# Edits to a nanobody designed against a SPATA6 N-terminal domain protein

The target is the spermatogenesis-associated protein 6 N-terminal domain-containing protein from Proconiini.

Target sequence: MSRKAFHIGIDLDIHAVSCPGVWLCPKGDTMLRISMLSASAHTKRVEPSFPLLFHESFHFRKTLTGITSLAGLQAELARRLVHIQLVQWQVHGCRCVLLASFCSPLSELLYPQPASRGLVAGVDVDLLMEPTPCFPHFLERKTKYEACC

Starting nanobody, numbered sequentially along the chain: QVQLVESGGGLVQTGGSLRLSCAASGRFLSYLATGWFRQAPGKEREFVSSINWLGDSTFYANSVKGRFTISRDNAKNTVYLQMNSLKAEDTAVYYCAASFIEDDDGMREEDADYWGQGTQVTVSS

In silico complex, binder last:
Amino acid sequence: MSRKAFHIGIDLDIHAVSCPGVWLCPKGDTMLRISMLSASAHTKRVEPSFPLLFHESFHFRKTLTGITSLAGLQAELARRLVHIQLVQWQVHGCRCVLLASFCSPLSELLYPQPASRGLVAGVDVDLLMEPTPCFPHFLERKTKYEACC
Amino acid sequence: QVQLVESGGGLVQTGGSLRLSCAASGRFLSYLATGWFRQAPGKEREFVSSINWLGDSTFYANSVKGRFTISRDNAKNTVYLQMNSLKAEDTAVYYCAASFIEDDDGMREEDADYWGQGTQVTVSS
């Protein structure tokens, strides 16, 4: 039985992360980490002052085998997760803290509504990241995380 | 806001295998670094293994390298420790820990934000 393969390509352009009125610890640079299509990448490190200006592009490619229909492709894309993490490096040593995160099925990022269109999307979106207890003004763990700021 | 529950401990003979599970519930589950520590009677708790936030980097204590494998299943929010070729010195209570902090040398005990209750592993000859 011959098997078909789907070659999927995603180009992710990251412009900025903004959070008006919030001041990060000045002692550590920030970075985004991206996990998509079983691959990972990261931005350069930037100074910890919002807006965090990255202006970087990432190119993820994957060949999906064992999928014989477009419905099967949609199901596979719904199963695969996109992870984006905002981290800040601490002074001294190679330690970083997770400040905020975004996680979504890939299909929801590409097709946020029931789609009547094709599988290719070029969208410009604002993604809402969820802050962690390490983010400034979070109400818990003050002693441990206040040492950063 | 995060609860960790270990399972899979028990009694096993030298050379045997066990798989420990650390099931997490609550928020931020896919974003936490997760690790295993162990404490034998009368000894300090020691690092065993950890896996970073994305699951793409793993770390092992020298005493367990080649015998233990850490992995994660994001669909089940569970981290596993596969323990093979078990020795008497592996007898301990094994604790799962989770942290918002990642270190290039694996998880440090003082950085753990959440701890499980522990599961006993006993290796007999």
């Amino acid at each position: 039985m011959s098997r078909k393969a789907f070659h999927i390509g995603i180009d992710l352009d990251i412009h900025a992360v903004s959070c008006p009125g919030v001041w990060l610890c000045p002692k550590g640079d920030t970075m985004l980490r991206i996990s998509m299509l079983s691959a990972s990448a990261h931005t350069k490190r930037v100074e910890p002052s919002f807006p965090l200006l990255f202006h970087e592009s990432f190119h993820f490619r994957k060949t999906l085998t064992g999928i014989t229909s477009l419905a099967g492709l949609q199901a596979e894309l719904a199963r695969r997760l996109v992870h984006i993490q905002l981290v800040q490096w601490q002074v001294h040593g190679c330690r970083c803290v997770l400040l905020a995160s975004f996680c979504s099925p890939l299909s929801e990022l590409l097709y946020p509504q029931p789609a009547s269109r094709g599988l290719v999307a070029g969208v410009d979106v604002d993604l809402l990241m969820e802050p962690t207890p390490c983010f400034p003004h979070f109400l818990e763990r003050k002693t441990k995380y206040e040492a950063c700021c | 806001q995060v609860q960790l529950v270990e399972s899979g401990g028990g009694l096993v003979q030298t050379g045997g295998s066990l798989r420990l599970s650390c099931a997490a519930s609550g928020r931020f589950l896919s974003y936490l670094a997760t690790g295993w520590f162990r404490q034998a009677p009368g000894k300090e708790r020691e690092f065993v293994s950890s896996i970073n936030w994305l699951g793409d980097s793993t770390f092992y204590a020298n005493s367990v390298k080649g015998r233990f494998t850490i992995s994660r299943d994001n669909a089940k929010n569970t981290v596993y420790l596969q323990m093979n070729s078990l020795k008497a010195e592996d007898t301990a209570v094994y604790y799962c820990a989770a942290s918002f902090i990642e270190d290039d040398d694996g998880m440090r005990e003082e950085d753990a934000d959440y701890w499980g209750q522990g599961t006993q592993v006993t290796v007999s000859s």

All structures and binding effects described here are computed, and none has been measured experimentally.

## 1. D103T

The edit D103T, in CDR3 of the binder, leaves predicted affinity essentially unchanged. The aspartate packs against target R95, and threonine does the same, although the neighbouring binder residue D104 stops packing on target C94. In this pose the negative charge at position 103 therefore seems dispensable. The starting design remains the reference.

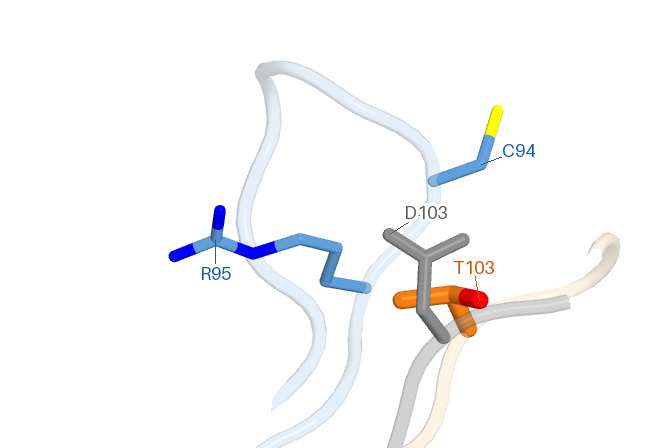
D103T beside target C94 and R95, with the old side chain in gray, the new one in orange and target residues in blue. In every panel, a dashed line is a polar contact in that particular model; a bond that most other predictions lack is treated as absent in the text.

## 2. F28N/E102M/D103F

Predicted affinity decreases with F28N/E102M/D103F. In the reference, binder F28 in CDR1 rests on the target loop at E130, T132 and P133. In CDR3, E102 forms a salt bridge with target R33 and a backbone hydrogen bond with target C96, while D103 lies against target R95.

The variant removes an aromatic ring from CDR1 and replaces two acids near target arginines with hydrophobic residues. It yields no reliable pose, so the effects cannot be separated, and the reference is retained.

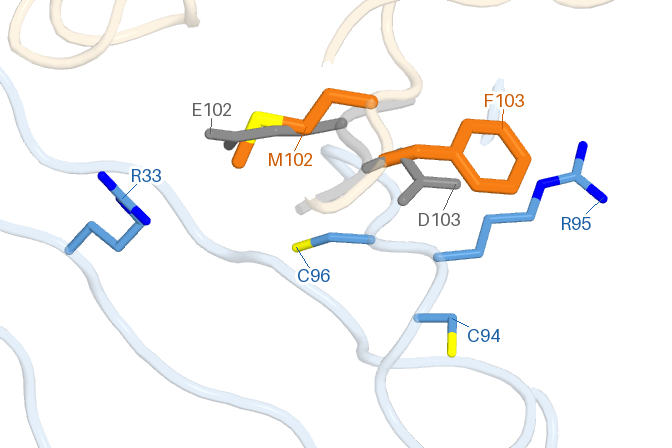
E102M and D103F with target R33, C94, R95 and C96.

## 3. F100P/I101L/D103R

The CDR3 edits F100P/I101L/D103R lower predicted affinity. Binder F100 has two roles in the reference: its backbone hydrogen-bonds to that of target L98, and its ring packs among target L98, T132, P133 and C134. Binder I101 and D103 both lean on target R95.

Proline has neither an aromatic ring nor a backbone NH, and arginine at 103 would bring a positive charge close to target R95. Either could outweigh the conservative I101L, but the variant cannot be placed with confidence, so these remain inferences. The reference is unchanged.

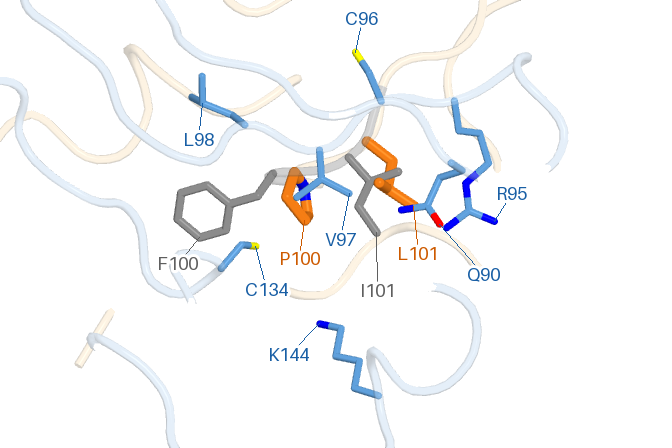
F100P and I101L with target Q90, R95, C96, V97, L98, C134 and K144.

## 4. F100P/D104S/D111G

With F100P/D104S/D111G, predicted affinity again decreases. Besides F100, the edits affect binder D104, which packs on target C94 and pairs with its backbone, and binder D111, which forms a salt bridge with target R95 and a backbone hydrogen bond to target K144.

No dependable pose emerges, and the edits are dropped. Proline at 100 is common to this variant and the previous one, which suggests that it disturbs the pairing of CDR3 with the target strand. Losing the D111 charge could also contribute.

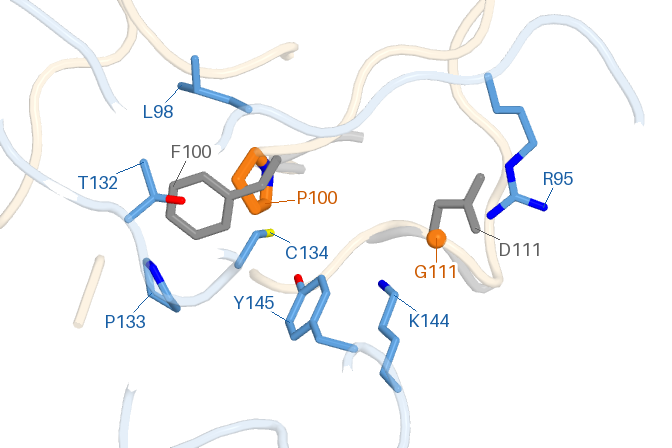
F100P and D111G, laid onto the reference pose, with target R95, L98, T132, P133, C134, K144 and Y145.

## 5. F28I/I101G/D113H

Predicted affinity increases with F28I/I101G/D113H, and the binder shifts on the target. Isoleucine at 28 makes no stable contact, giving up the phenylalanine's packing on target E130, T132 and P133. Glycine at 101 loses the packing on target R95 and only grazes C96 and V97. At 113 in CDR3, a salt bridge to target K144 and a hydrogen bond to Y145 give way to histidine packing on P133.

These local changes are mostly losses and do not explain the gain, which may come from the new pose as a whole. All three edits are carried into the new reference.

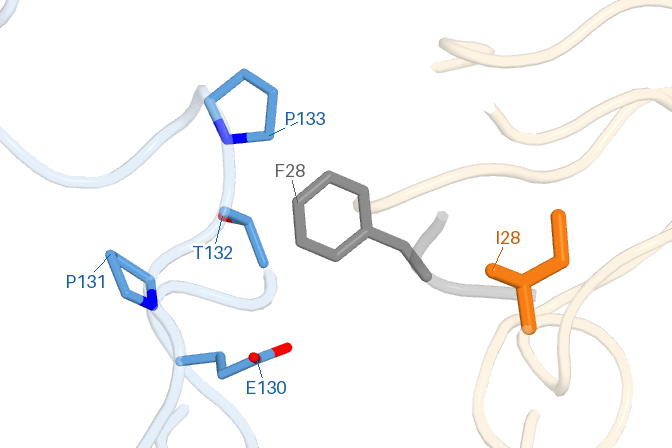
F28I with target E130, P131, T132 and P133.

## 6. R27I/R108G

The pair R27I/R108G causes a large decrease in predicted affinity. In the shifted reference, binder R27 in CDR1 only brushes target C103 and P105, and binder R108 in CDR3 sits near the like charge of target R95.

Removing that repulsion might be expected to help, so the contacts do not account for the result. Glycine may loosen CDR3, but the variant has no trustworthy pose and neither edit is tested alone here. The reference stands.

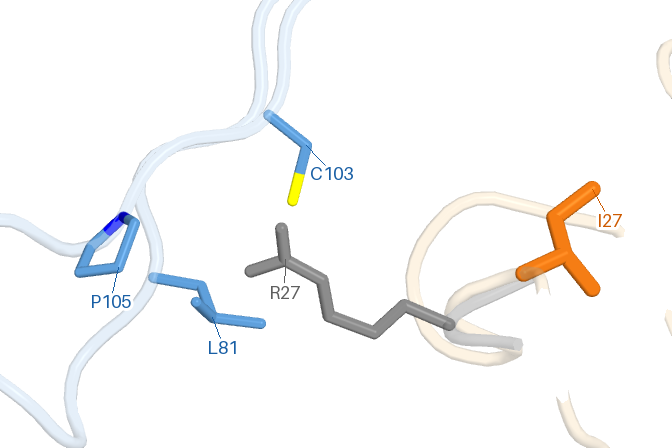
R27I, laid onto the reference pose, with target L81, C103 and P105.

## 7. L54R/D111G

Predicted affinity falls sharply with L54R/D111G. Binder L54 in CDR2 packs on target S40 in the reference, and binder D111 keeps its salt bridge with target R95.

The edits add a positive charge and remove a negative one, which plausibly suits a surface bearing R33 and R95 poorly. The variant's placement is too uncertain to confirm this, and neither edit is kept.

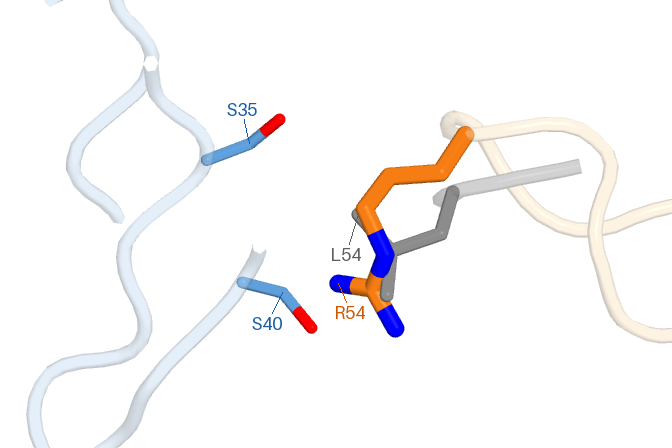
L54R, laid onto the reference pose, with target S35 and S40.

## 8. G101V/E102Q

The adjacent edits G101V/E102Q raise predicted affinity. Where glycine scarcely reached the target, valine packs on target R95 and V97. Its β-branched side chain also favors the extended backbone suited to strand pairing. Glutamine at 102 gives up the salt bridge with target R33, but keeps the backbone hydrogen bond to C96 and now packs on that residue.

The other loops adjust. Binder Y31 gains packing on target L98 and loses a backbone hydrogen bond to Q85, binder W53 exchanges target S35 for V87, and binder L54 exchanges target S40 for W89. A closer fit along the strand may underlie the gain, though neither edit can be credited alone. This variant becomes the reference.

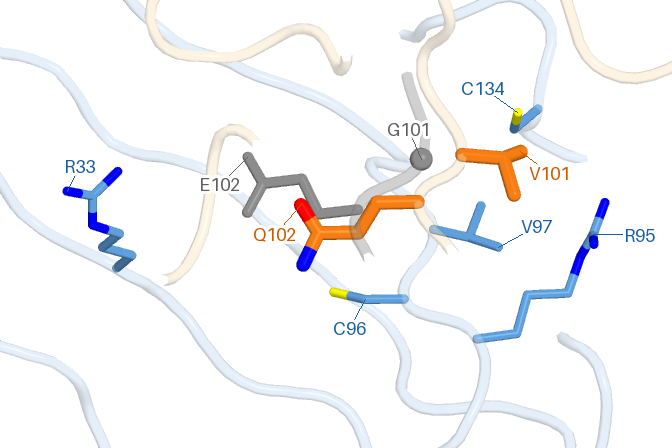
G101V and E102Q with target R33, R95, C96, V97 and C134.

## 9. W53Q/D103N/D104S

A large decrease in predicted affinity follows W53Q/D103N/D104S. The tryptophan in CDR2 covers target R33, Q85 and V87, whereas glutamine finds no lasting contact. Binder D103, which in this reference both packs on target R95 and forms a salt bridge with it, becomes a neutral asparagine that only skims C94 and R95. Binder L54 and Q102 also lose their packing on target W89 and C96, respectively.

Serine at 104 preserves both the packing and the backbone bond with target C94. The lost ring and salt bridge are thus the likelier causes, and the reference is retained.

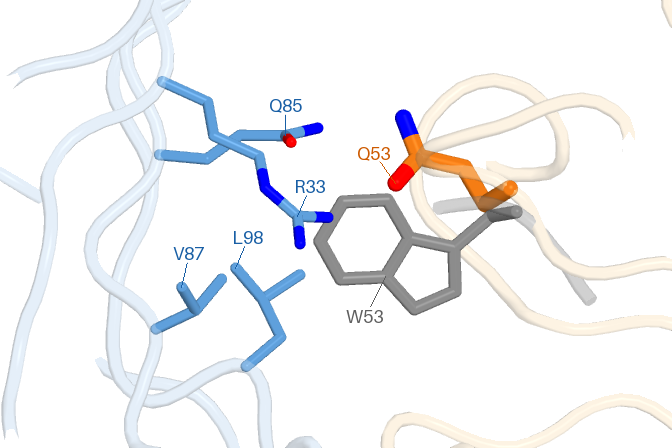
W53Q with target R33, Q85, V87 and L98.

## 10. L54N

On its own, L54N strongly decreases predicted affinity. Leucine packs on target R33 and W89, while asparagine holds no steady contact. Binder W53 moves from target Q85 toward C96, and binder Q102 ceases to pack on C96.

Position 54 appears to need a nonpolar side chain that can lie against these large target residues, a reading also consistent with the earlier variant containing L54R. Leucine stays in the reference.

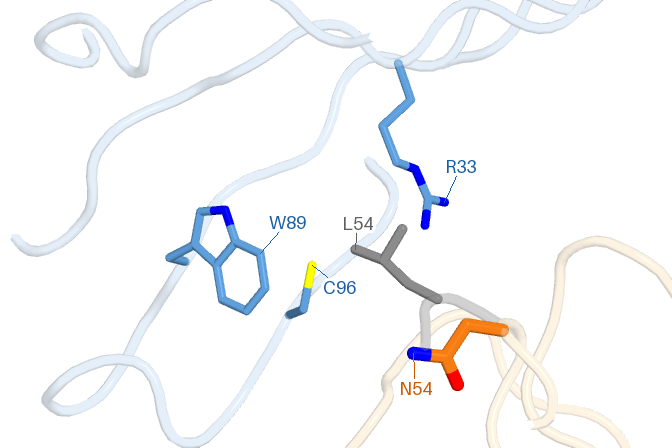
L54N with target R33, W89 and C96.

## 11. Y31N

The CDR1 edit Y31N increases predicted affinity. Tyrosine packs on target Q85 and L98. The smaller asparagine keeps the L98 contact and hydrogen-bonds to target H83, Q85 and S101, probably because its amide can both donate and accept bonds within this polar patch.

The rest of CDR1 engages too: binder S30 gains a backbone hydrogen bond to target Q85, and binder R27 bonds to the backbone of target P131. Meanwhile, binder W53 trades target Q85 and V87 for C96, and binder L54 leaves target W89. Y31N is carried into the new reference.

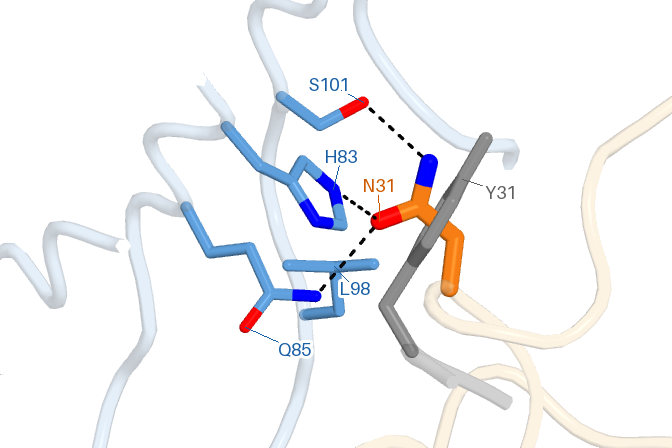
Y31N with target H83, Q85, L98 and S101.

## 12. N31Y/T34M/D105S

Predicted affinity decreases greatly with N31Y/T34M/D105S. The restored tyrosine packs on target H83 and Q85 without the asparagine's hydrogen bonds. Binder R27 loses its salt bridge with target E130 and its bond to P131, and binder S30 loses its bond to target Q85.

Positions 34 in CDR1 and 105 in CDR3 make no stable target contact before or after editing. The reversal at 31 best explains the lost contacts, although the other edits may act indirectly. The reference is unchanged.

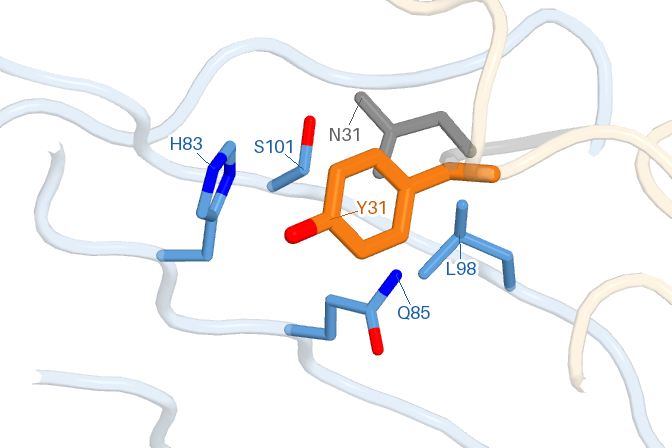
N31Y with target H83, Q85, L98 and S101.

## 13. N31Y/L54N/D105S

The combination N31Y/L54N/D105S also brings a steep decrease in predicted affinity. Tyrosine at 31 packs on target H83 and C103 in place of the hydrogen-bond network, and asparagine at 54 hardly reaches target R33, on which leucine packs. Position 105 remains without a steady contact.

Binder R27 loses its bond to target P131, and binder V101 its packing on target R95. The result agrees with the separate comparisons at 31 and 54, and the edits are discarded.

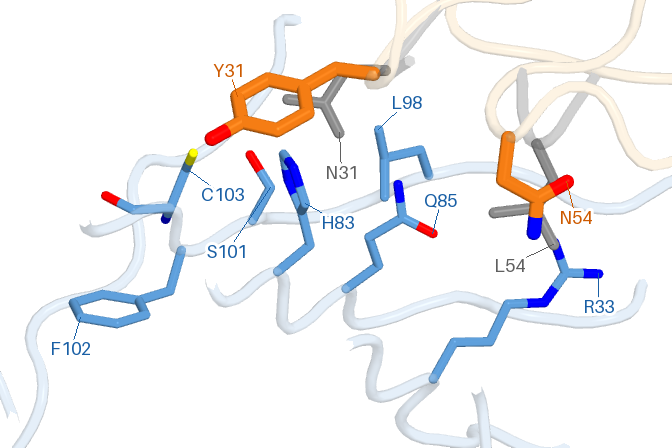
N31Y and L54N with target R33, H83, Q85, L98, S101, F102 and C103.

## 14. N31Y/L54N/R108K

For N31Y/L54N/R108K, the decrease in predicted affinity is again large. Tyrosine at 31 packs on target H83, Q85 and L98 but lacks the hydrogen bonds, and asparagine at 54 disengages from target R33. The bonds from binder R27 and S30 to target P131 and Q85 disappear.

Lysine at 108 no longer sits steadily near target R95, but any relief of repulsion seems too small to offset these losses. The reference holds.

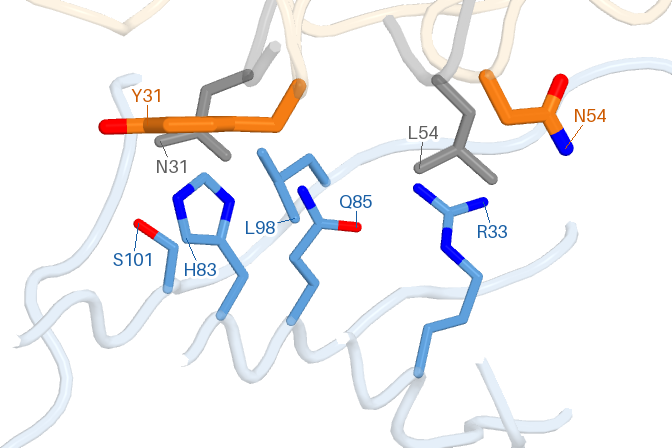
N31Y and L54N with target R33, H83, Q85, L98 and S101.

## 15. D105S

Alone, D105S lowers predicted affinity. Neither aspartate nor serine makes a persistent target contact, so direct interactions do not explain the effect. Binder V101 does lose its packing on target R95, which hints that D105 helps to shape CDR3. The reference keeps the aspartate.

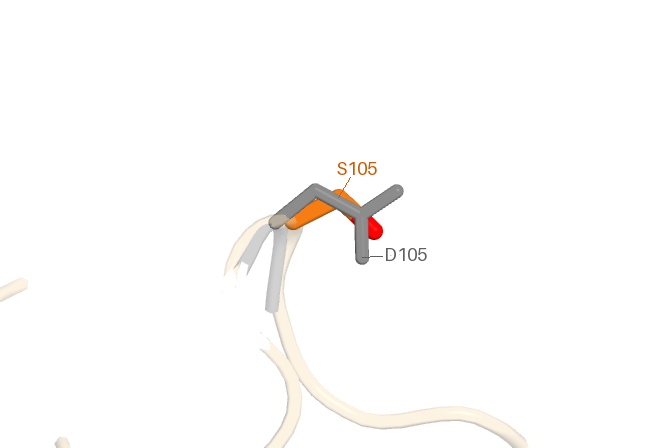
D105S, with no target residue close enough to be drawn.

## 16. R27I

Predicted affinity decreases with R27I. In this reference the arginine forms a salt bridge with target E130 and a hydrogen bond to the backbone of P131. Isoleucine can form neither and makes no stable contact. Binder H113 gains packing on target P133, apparently without compensating, and the arginine is retained.

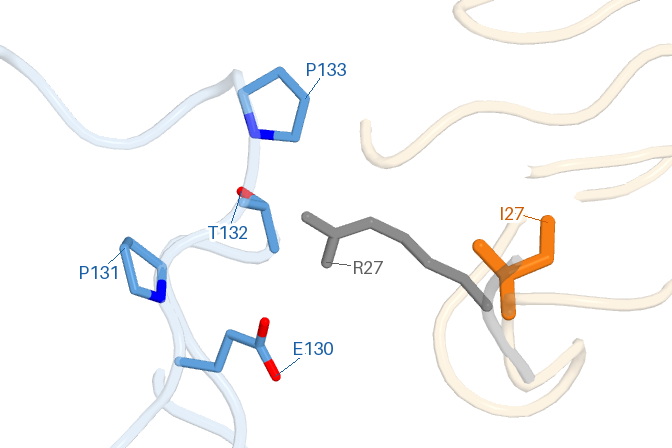
R27I with target E130, P131, T132 and P133.

## 17. N31Y/A33P

The CDR1 edits N31Y/A33P reduce predicted affinity and shift the pose. Tyrosine at 31 replaces the asparagine's contacts with packing on target S35 and H83, a hydrogen bond to S35 and a backbone hydrogen bond to Q85. Neither alanine nor proline at binder position 33 steadily contacts the target.

Binder R27 leaves target E130 and P131 to pack on C103 and P105 and bond to the C103 backbone, while binder S30 loses target Q85. This arrangement seems a poorer substitute for the one around asparagine, although proline's share is unresolved. The reference is unchanged.

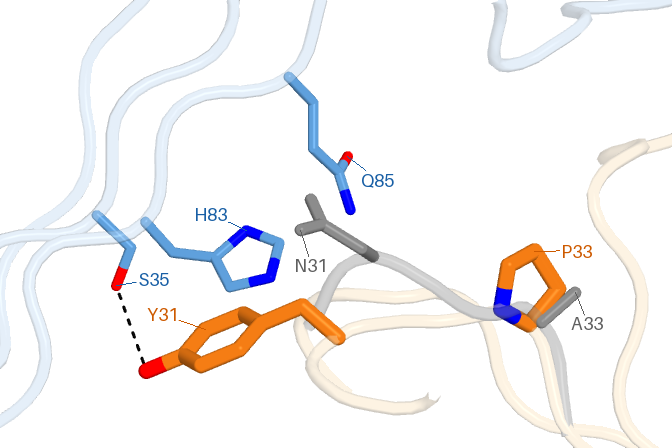
N31Y and A33P with target S35, H83 and Q85, the old binder laid onto the new pose.

## What the predictions favor

The best design is variant 11, which carries F28I/Y31N/I101V/E102Q/D113H relative to the start. Its predicted affinity is far higher than that of the starting design, and its interface is modelled with moderate confidence.

Final sequence: QVQLVESGGGLVQTGGSLRLSCAASGRILSNLATGWFRQAPGKEREFVSSINWLGDSTFYANSVKGRFTISRDNAKNTVYLQMNSLKAEDTAVYYCAASFVQDDDGMREEDAHYWGQGTQVTVSS

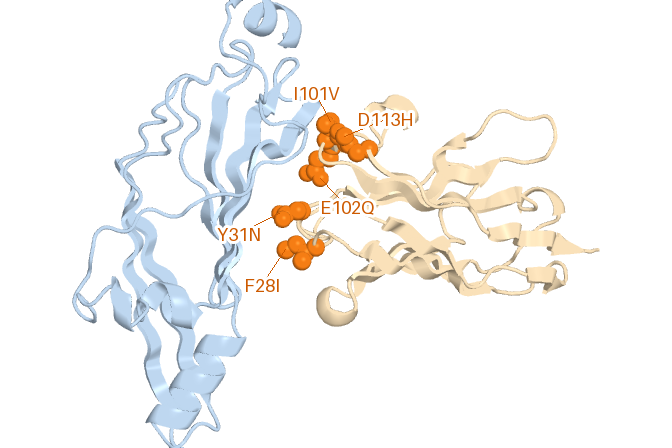
The whole final complex, with the target in pale blue, the binder in pale orange and side chains that differ from the start as orange spheres.

The predictions favor a CDR3 that pairs along the target strand, with the backbones of binder F100, Q102 and D104 bonded to target L98, C96 and C94. The aromatic ring at 100 packs on target L98, T132 and P133, and valine at 101 fits against target R95 and V97. Position 102 does not need a charge, while aspartates at 103 and 111 complement target R95. Most of this support comes from combined edits.

Single edits give firmer evidence elsewhere. The predictions prefer a small hydrogen-bonding amide at binder position 31 for target H83, Q85 and S101, arginine at 27 for target E130 and P131, and nonpolar leucine at 54 against target R33. Beside the leucine, binder W53 supplies a broad surface over target C96, V97 and L98.

The changes to avoid, on these predictions, are a return to tyrosine at 31, polar replacements at 53 or 54, loss of the arginine at 27 and, less certainly, proline at 100 or removal of the acid at 111. Aspartate at 105 is also favored, even though it has no steady contact with the target.